# Fitting a minibinder to a Shewanella DUF3024 protein

A phenylalanine sits in a loop of this target, right beside an arginine. The rest of the site mixes hydrophobic and charged side chains from helices, strands and other loops. The target is a DUF3024 domain-containing protein from an unclassified Shewanella, and the sequence may cover just one domain.

Target sequence: MAISEFEIKRCEKELDKFIDEHRPPVHVRDQLDISYQIENQSVVLFEIRANFRNPSEKLDIPIAKATYVKTQKVWKIYWQKSDLKWHVYEPVATVKHLEDFLNVVGQNEYDCFFS

Starting binder, 76 residues: MSKFSWYIKIMKIVAAVFLEIMRAPGKEDEDERKEDLRDFKRYVENLRELFKGDGDEVMEEFFEHMEEIIDRLLRQ

The two are predicted to dock like this:
Amino acid sequence: MAISEFEIKRCEKELDKFIDEHRPPVHVRDQLDISYQIENQSVVLFEIRANFRNPSEKLDIPIAKATYVKTQKVWKIYWQKSDLKWHVYEPVATVKHLEDFLNVVGQNEYDCFFS
Amino acid sequence: MSKFSWYIKIMKIVAAVFLEIMRAPGKEDEDERKEDLRDFKRYVENLRELFKGDGDEVMEEFFEHMEEIIDRLLRQ
Repeated sequence: MAISEFEIKRCEKELDKFIDEHRPPVHVRDQLDISYQIENQSVVLFEIRANFRNPSEKLDIPIAKATYVKTQKVWKIYWQKSDLKWHVYEPVATVKHLEDFLNVVGQNEYDCFFS
Repeated sequence: MSKFSWYIKIMKIVAAVFLEIMRAPGKEDEDERKEDLRDFKRYVENLRELFKGDGDEVMEEFFEHMEEIIDRLLRQ
């Protein structure tokens, strides 16, 4: 079940603010940046890196994912381990609001994100 | 907020790329490793230029040492 158009716009506002607050300076962004994608019931945060072998090519590195669980009315938080799979973020497995997810990622208390 | 200290992130990325290049198998891949090292040198030089105006002594020392290591490896 997809997130509604109204809810998508609300999510985009919160995500845009997070990106603006955390992205690197403009002159660095060709080499390192961050972004997001909203897909179905999930929000995925990405790091964008230039490929050292071909700098015109960008690599999208997943940072974190939050999936909205409609029946429970919570966001479930995931991070990607070295096996390149999504794992539940055990220190804070669920949050009520998208802003809480963004705060958890921004705090990065256990260095799981942006590795 | 500097929770996303991108200086540290850049240094981690550079170190990780270097380790990946040096793990390349055997002598038969030596030409391929040297091509990767030449691409990596340009990558490090571009990053150094981007951060030149920031005045961060740690970053400048890091890039200088990386370039020295790369140059030594390319001369072997």

All structures and outcomes here are computed, with each change's effect inferred from a predicted interface rather than measured.

The binder meets the target with two helices, both of which reach the target's Phe52. Each step alters the current lead, the best design so far, and is compared with it. Changes always refer to binder residues.

## Step 1: F4Y

Phe4, in the first helix, grazes the target's His22 and Gly106. What does adding a hydroxyl do?

Result: Little difference is expected, and the lead stands. Tyr4 makes no lasting contact, suggesting a peripheral position.

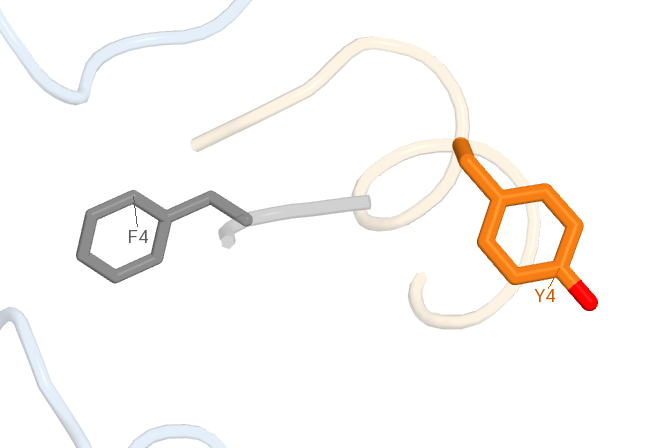
F4Y with the old binder overlaid on the new pose and no target residue near enough to draw; close-ups show old side chains in gray, new ones in orange and target residues in blue. Here and below, any dashes link polar atoms that lie close in one sampled model; some don't hold up in repeat predictions, and the text doesn't count them.

## Step 2: K3D, D36E, Y43L

Lys3 brushes the target's Gly106. In the second helix, Asp36 forms a salt bridge with the target's Arg53, and Tyr43 rests against Phe52. How do a charge reversal, a longer acid and a leucine fare together?

Result: The set is expected to hurt badly and is dropped. Glu36 keeps the bridge and Leu43 still meets Phe52, but the pose shifts. The binder's Ile21 and Asp39 lose that ring, despite new contacts elsewhere. Losing the broad tyrosine face may contribute, though no change is isolated.

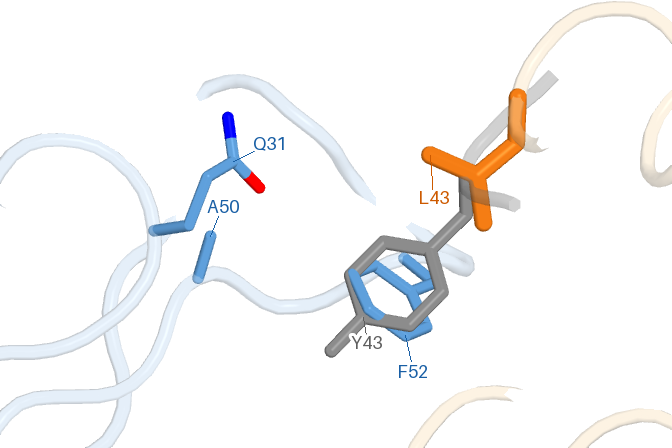
Y43L with the target's Gln31, Ala50 and Phe52.

## Step 3: M1E, D39E, F51Y

Met1 lightly touches the target's His22, Asp39 lies against Phe52 and Arg53, and Phe51 contacts Val28. What happens with two glutamates and a tyrosine?

Result: These changes are expected to hurt severely, so the lead stays. The model cannot place the binder confidently, leaving no reliable contacts to explain why.

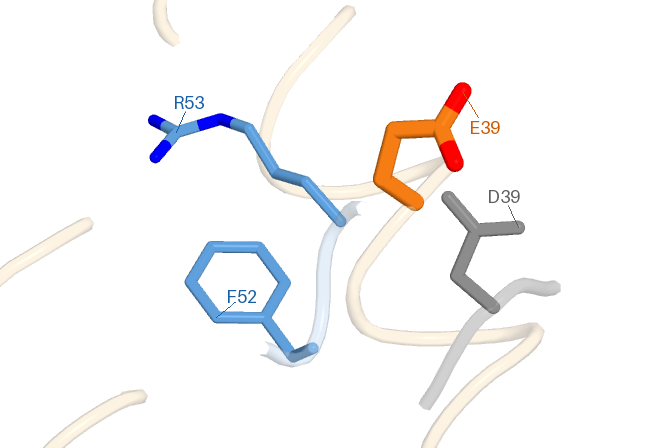
D39E with the target's Phe52 and Arg53.

## Step 4: I8K

Ile8, in the first helix, has no stable target contact. Does a positive charge here matter?

Result: The prediction is essentially unchanged, and Ile8 stays. Lys8 also remains clear of the target, which probably explains the tolerance.

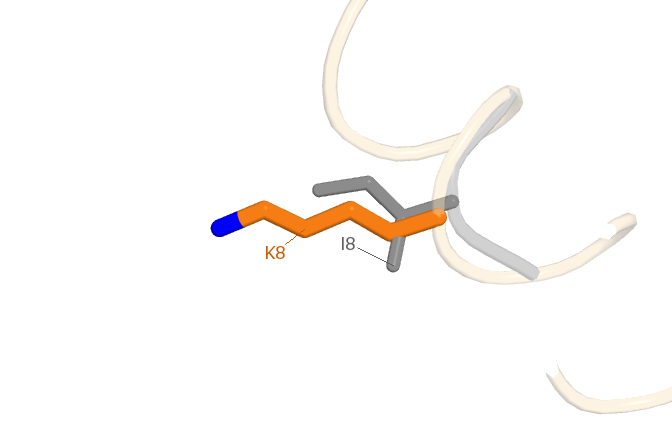
I8K, with no target residue close enough to show.

## Step 5: K3Q, F4L, I21Y

Lys3 and Phe4 only skim the target, while Ile21, in the same helix, leans on its Phe52. How does the binder take these replacements?

Result: Together they are expected to hurt greatly and are discarded. None of the new residues holds a target contact. Tyrosine may fit poorly where isoleucine met Phe52, but the other changes could share the blame.

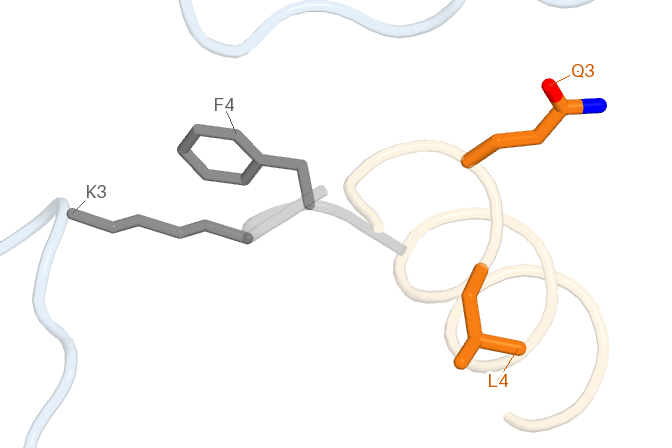
F4L and K3Q, with the old binder overlaid on the new pose and no target residue within drawing range.

## Step 6: E20N

Glu20, in the first helix, just reaches the target's Arg53. What if its charge is removed?

Result: No real effect is expected, and the lead is unchanged. Asn20 loses the contact, which was probably too faint to count for much.

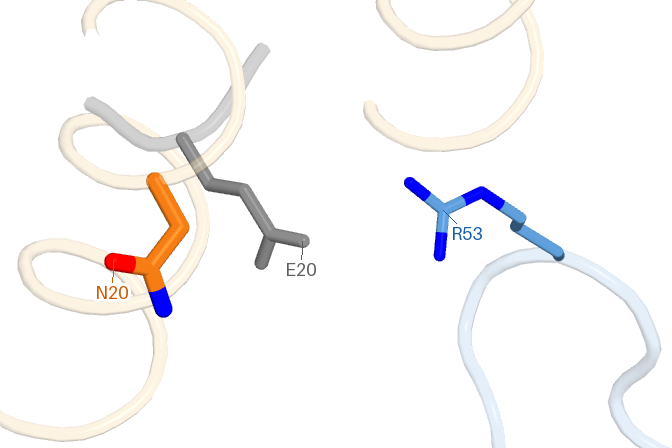
E20N with the target's Arg53.

## Step 7: K3L, I10V, D39E

Lys3 grazes the target's Gly106, Ile10 sits against Leu32, and Asp39 meets Phe52 and Arg53. What comes of a leucine, a shorter hydrophobe and a longer acid?

Result: The combination is expected to hurt and is set aside. Leu3 brushes the target's Pro25, Glu39 keeps both partners, and Val10 hardly reaches Leu32. Looser packing is a plausible cause, although D39E, also present in step 3, remains a suspect.

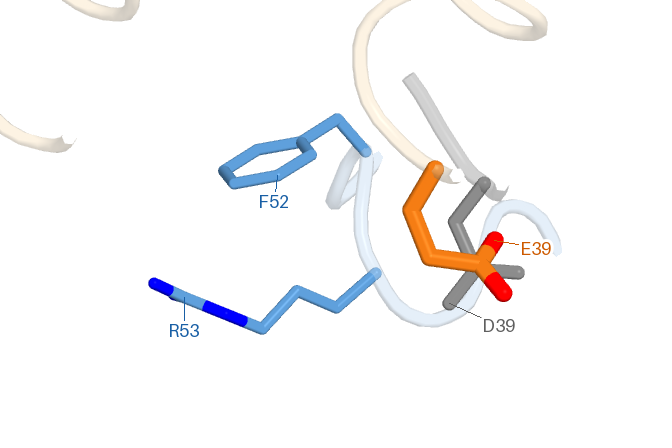
D39E beside the target's Phe52 and Arg53.

## Step 8: K9R

Lys9, in the first helix, touches the target's Leu32, forms a salt bridge with Glu47 and hydrogen-bonds to the Phe114 backbone. The target's positive Arg49 is close by. How does arginine compare?

Result: K9R is expected to help, and this design becomes the current lead. Arg9 keeps the bridge and hydrogen bond, still near Arg49, and trades Leu32 for packing against Phe114. Its flat guanidinium group probably offers more surface while serving the same polar partners.

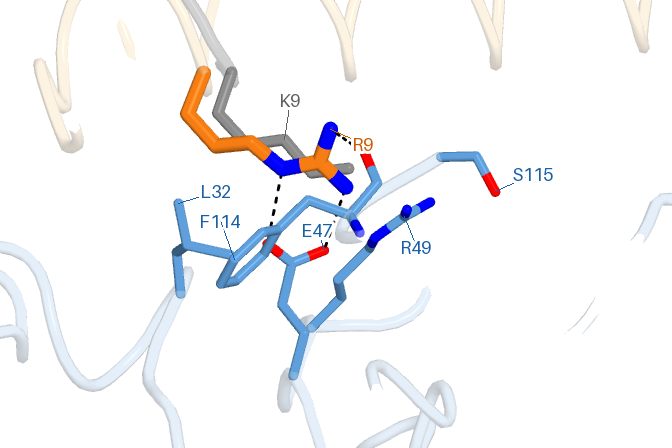
K9R with the target's Leu32, Glu47, Arg49, Phe114 and Ser115.

## Step 9: R9L

Arg9 engages the target's Glu47 and Phe114 but sits near the like-charged Arg49. What does an uncharged hydrophobe do here?

Result: Leucine is expected to hurt, so Arg9 stays. Leu9 nestles against Leu32 and Phe114 but offers neither salt bridge nor hydrogen bond. Those interactions apparently outweigh any repulsion from Arg49.

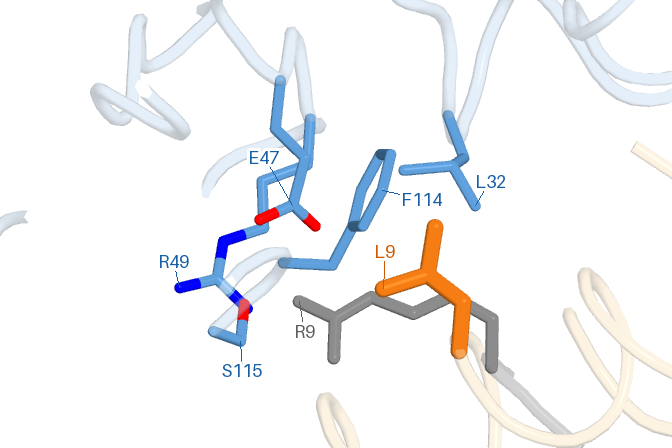
R9L with the target's Leu32, Glu47, Arg49, Phe114 and Ser115.

## Step 10: S2N

Ser2, in the binder's opening loop, has no regular target partner. Does a larger polar residue make a difference?

Result: The change is expected to be neutral and is not kept. Asn2 finds no partner either.

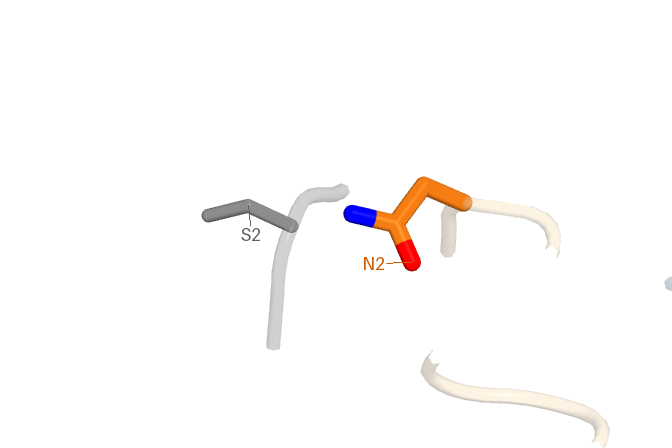
S2N, with the old binder overlaid on the new pose and no target residue near enough to appear.

## Step 11: K3R, E20R, Y43N

In the current lead, Lys3 is clear of the target, Glu20 brushes its Arg53 and Tyr43 lies against Phe52. What follows from two arginines and a small amide?

Result: This trio is expected to hurt heavily and is not adopted. Neither arginine holds a contact. Asn43 touches Phe52 and hydrogen-bonds to its backbone, but the binder's Asp39 and Phe40 lose that ring, and Asp39 also loses Arg53. Tyr43 may support this cluster, though a positive charge near Arg53 could also cost something.

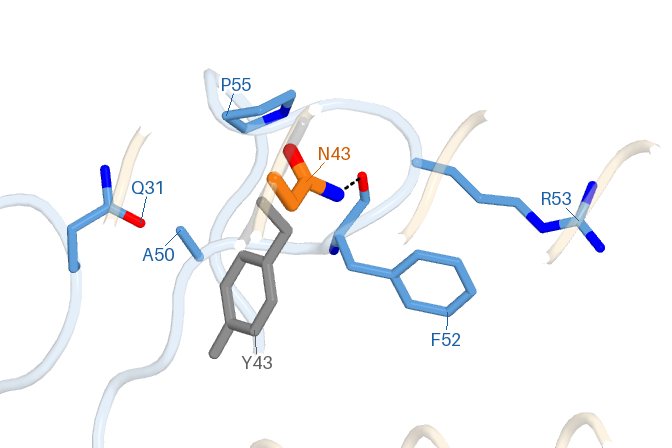
Y43N with the target's Gln31, Ala50, Phe52, Arg53 and Pro55.

## Step 12: S2N, F4Y, L50T

Ser2 and Phe4 now have no lasting contacts. Leu50, in the second helix, touches the target's Gln31 and makes a backbone hydrogen bond with His27. What happens when two earlier changes accompany a threonine?

Result: The set is expected to help, and all three changes enter the current lead. Asn2 and Tyr4 stay off the target, while Thr50 fits against His27, Val28 and Gln31. The smaller side chain may let the helix settle closer. S2N and F4Y were each neutral alone, which points toward L50T without isolating it. The binder's Asp54 also gains a hydrogen bond to His27, but that bond appeared in steps 2 and 11 too, so it is no guarantee.

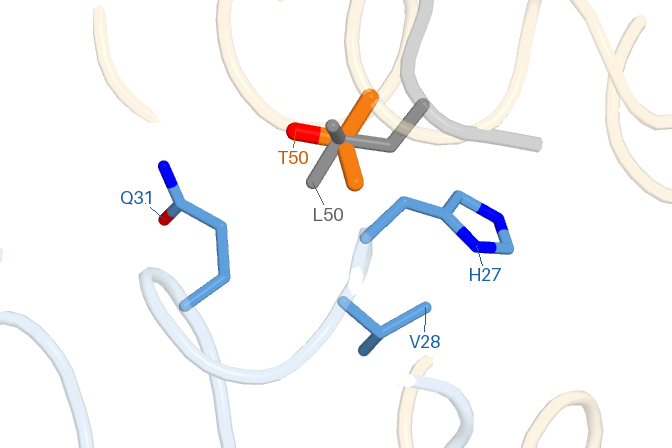
L50T with the target's His27, Val28 and Gln31.

## Step 13: V17N, P25K, N46T

Val17, in the first helix, contacts the target's Phe52. Pro25 lies in a binder loop without a partner, and Asn46 grazes the target's Gln31. How does this group fare?

Result: Binding is expected to stay about the same, and the lead holds. Asn17 still meets Phe52, Lys25 stays free and Thr46 skims Gln31. Elsewhere, Arg9 gains the target's Leu32 while Trp6 loses His22 and Thr50 loses Gln31, shifts that may offset each other.

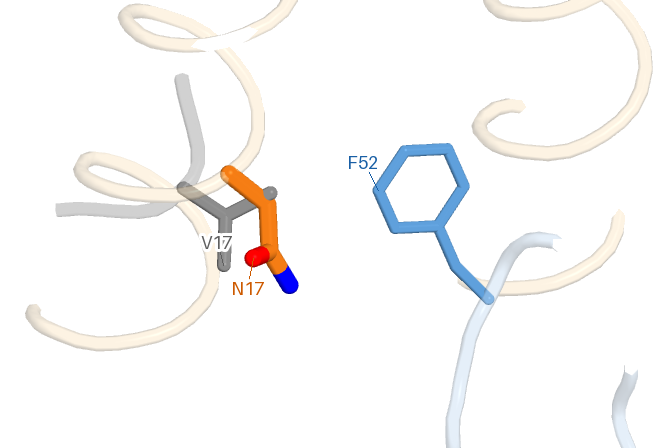
V17N with the target's Phe52.

## Step 14: V17N, D39S, N46T

Val17 touches the target's Phe52, Asn46 brushes Gln31, and Asp39 meets both Phe52 and Arg53. What if serine at 39 joins the other two changes?

Result: The set is expected neither to help nor to hurt, and is not kept. Ser39 retains only Phe52, while the binder's Asp36 adds packing against Arg53. A charge at 39 therefore seems dispensable in this setting.

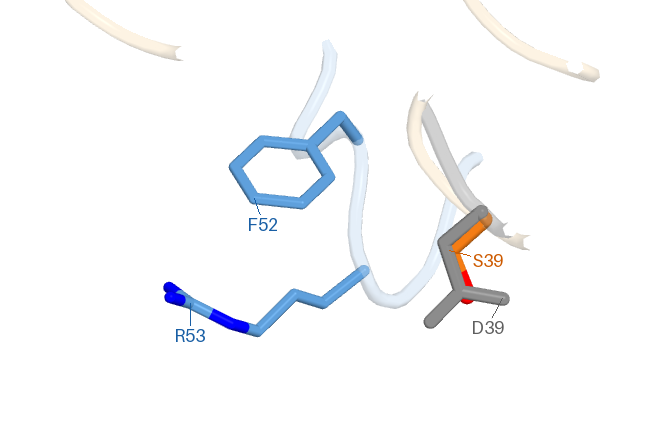
D39S with the target's Phe52 and Arg53.

## Step 15: D36M, D39W, Y43W

Asp36 pairs with the target's Arg53, Asp39 touches Arg53 and Phe52, and Tyr43 flanks Phe52. What do larger, more hydrophobic side chains bring?

Result: They are expected to hurt sharply, leaving the lead in place. Both tryptophans reach Phe52, and Trp43 hydrogen-bonds to the target's Gln31. However, Met36 only grazes Phe52, and all three lack contact with Arg53. The lost salt bridge, crowding or both may be responsible.

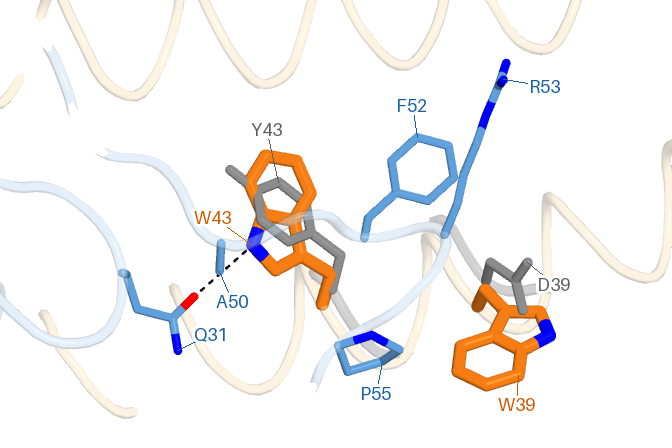
Y43W and D39W with the target's Gln31, Ala50, Phe52, Arg53 and Pro55.

## Step 16: I21V

Ile21 rests against the target's Phe52. Does one carbon fewer matter?

Result: Hardly any effect is expected, and Ile21 stays. Val21 still reaches the ring, so either branched hydrophobe seems adequate.

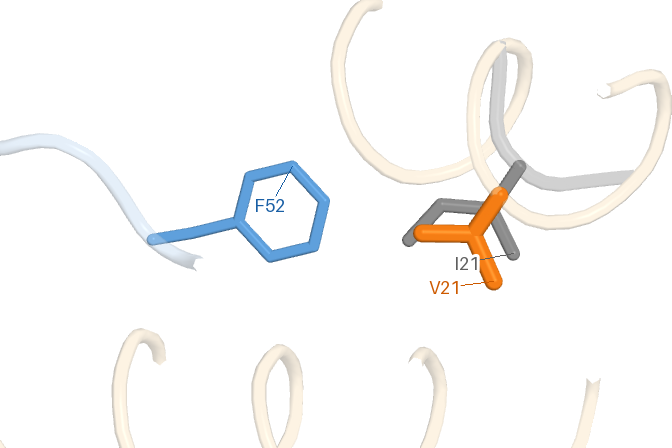
I21V with the target's Phe52.

## The resulting design

The best design comes from step 12 and carries S2N, F4Y, K9R and L50T. Its interface is confidently modelled and predicted to improve on the start.

Final sequence: MNKYSWYIRIMKIVAAVFLEIMRAPGKEDEDERKEDLRDFKRYVENLRETFKGDGDEVMEEFFEHMEEIIDRLLRQ

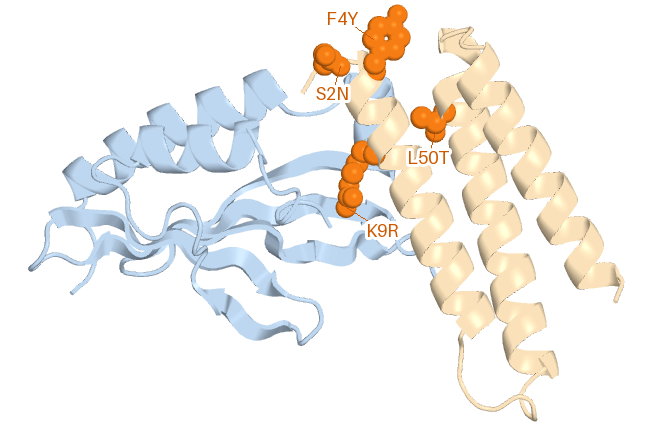
The final complex, with the target pale blue, the binder pale orange and side chains that differ from the start as orange spheres.

## What this target wants

The predictions favor surrounding the target's Phe52 with binder positions 17, 21, 39, 40 and 43. Isoleucine or valine suits 21, while 17 and 39 tolerate small polar residues. Tyr43 and the Asp36 bridge to the target's Arg53 look worth keeping. Every design replacing Tyr43 fared much worse, though always with other changes.

At binder position 9, the predictions prefer arginine to lysine or leucine, facing the target's Glu47 and Phe114. Nearby, the binder's Trp6, Ile10 and Ile13 supply hydrophobic cover for the target's Leu32. Against the target's His27, Val28 and Gln31, the favored arrangement has a compact Thr50 alongside Leu47, Phe51 and Asp54.

Binder positions 2, 4 and 8 appear permissive. The predictions argue against removing the polar interactions at 9 and, more tentatively, against shortening Ile10, lengthening Asp39 or loading the area around the target's Phe52 with bulkier rings.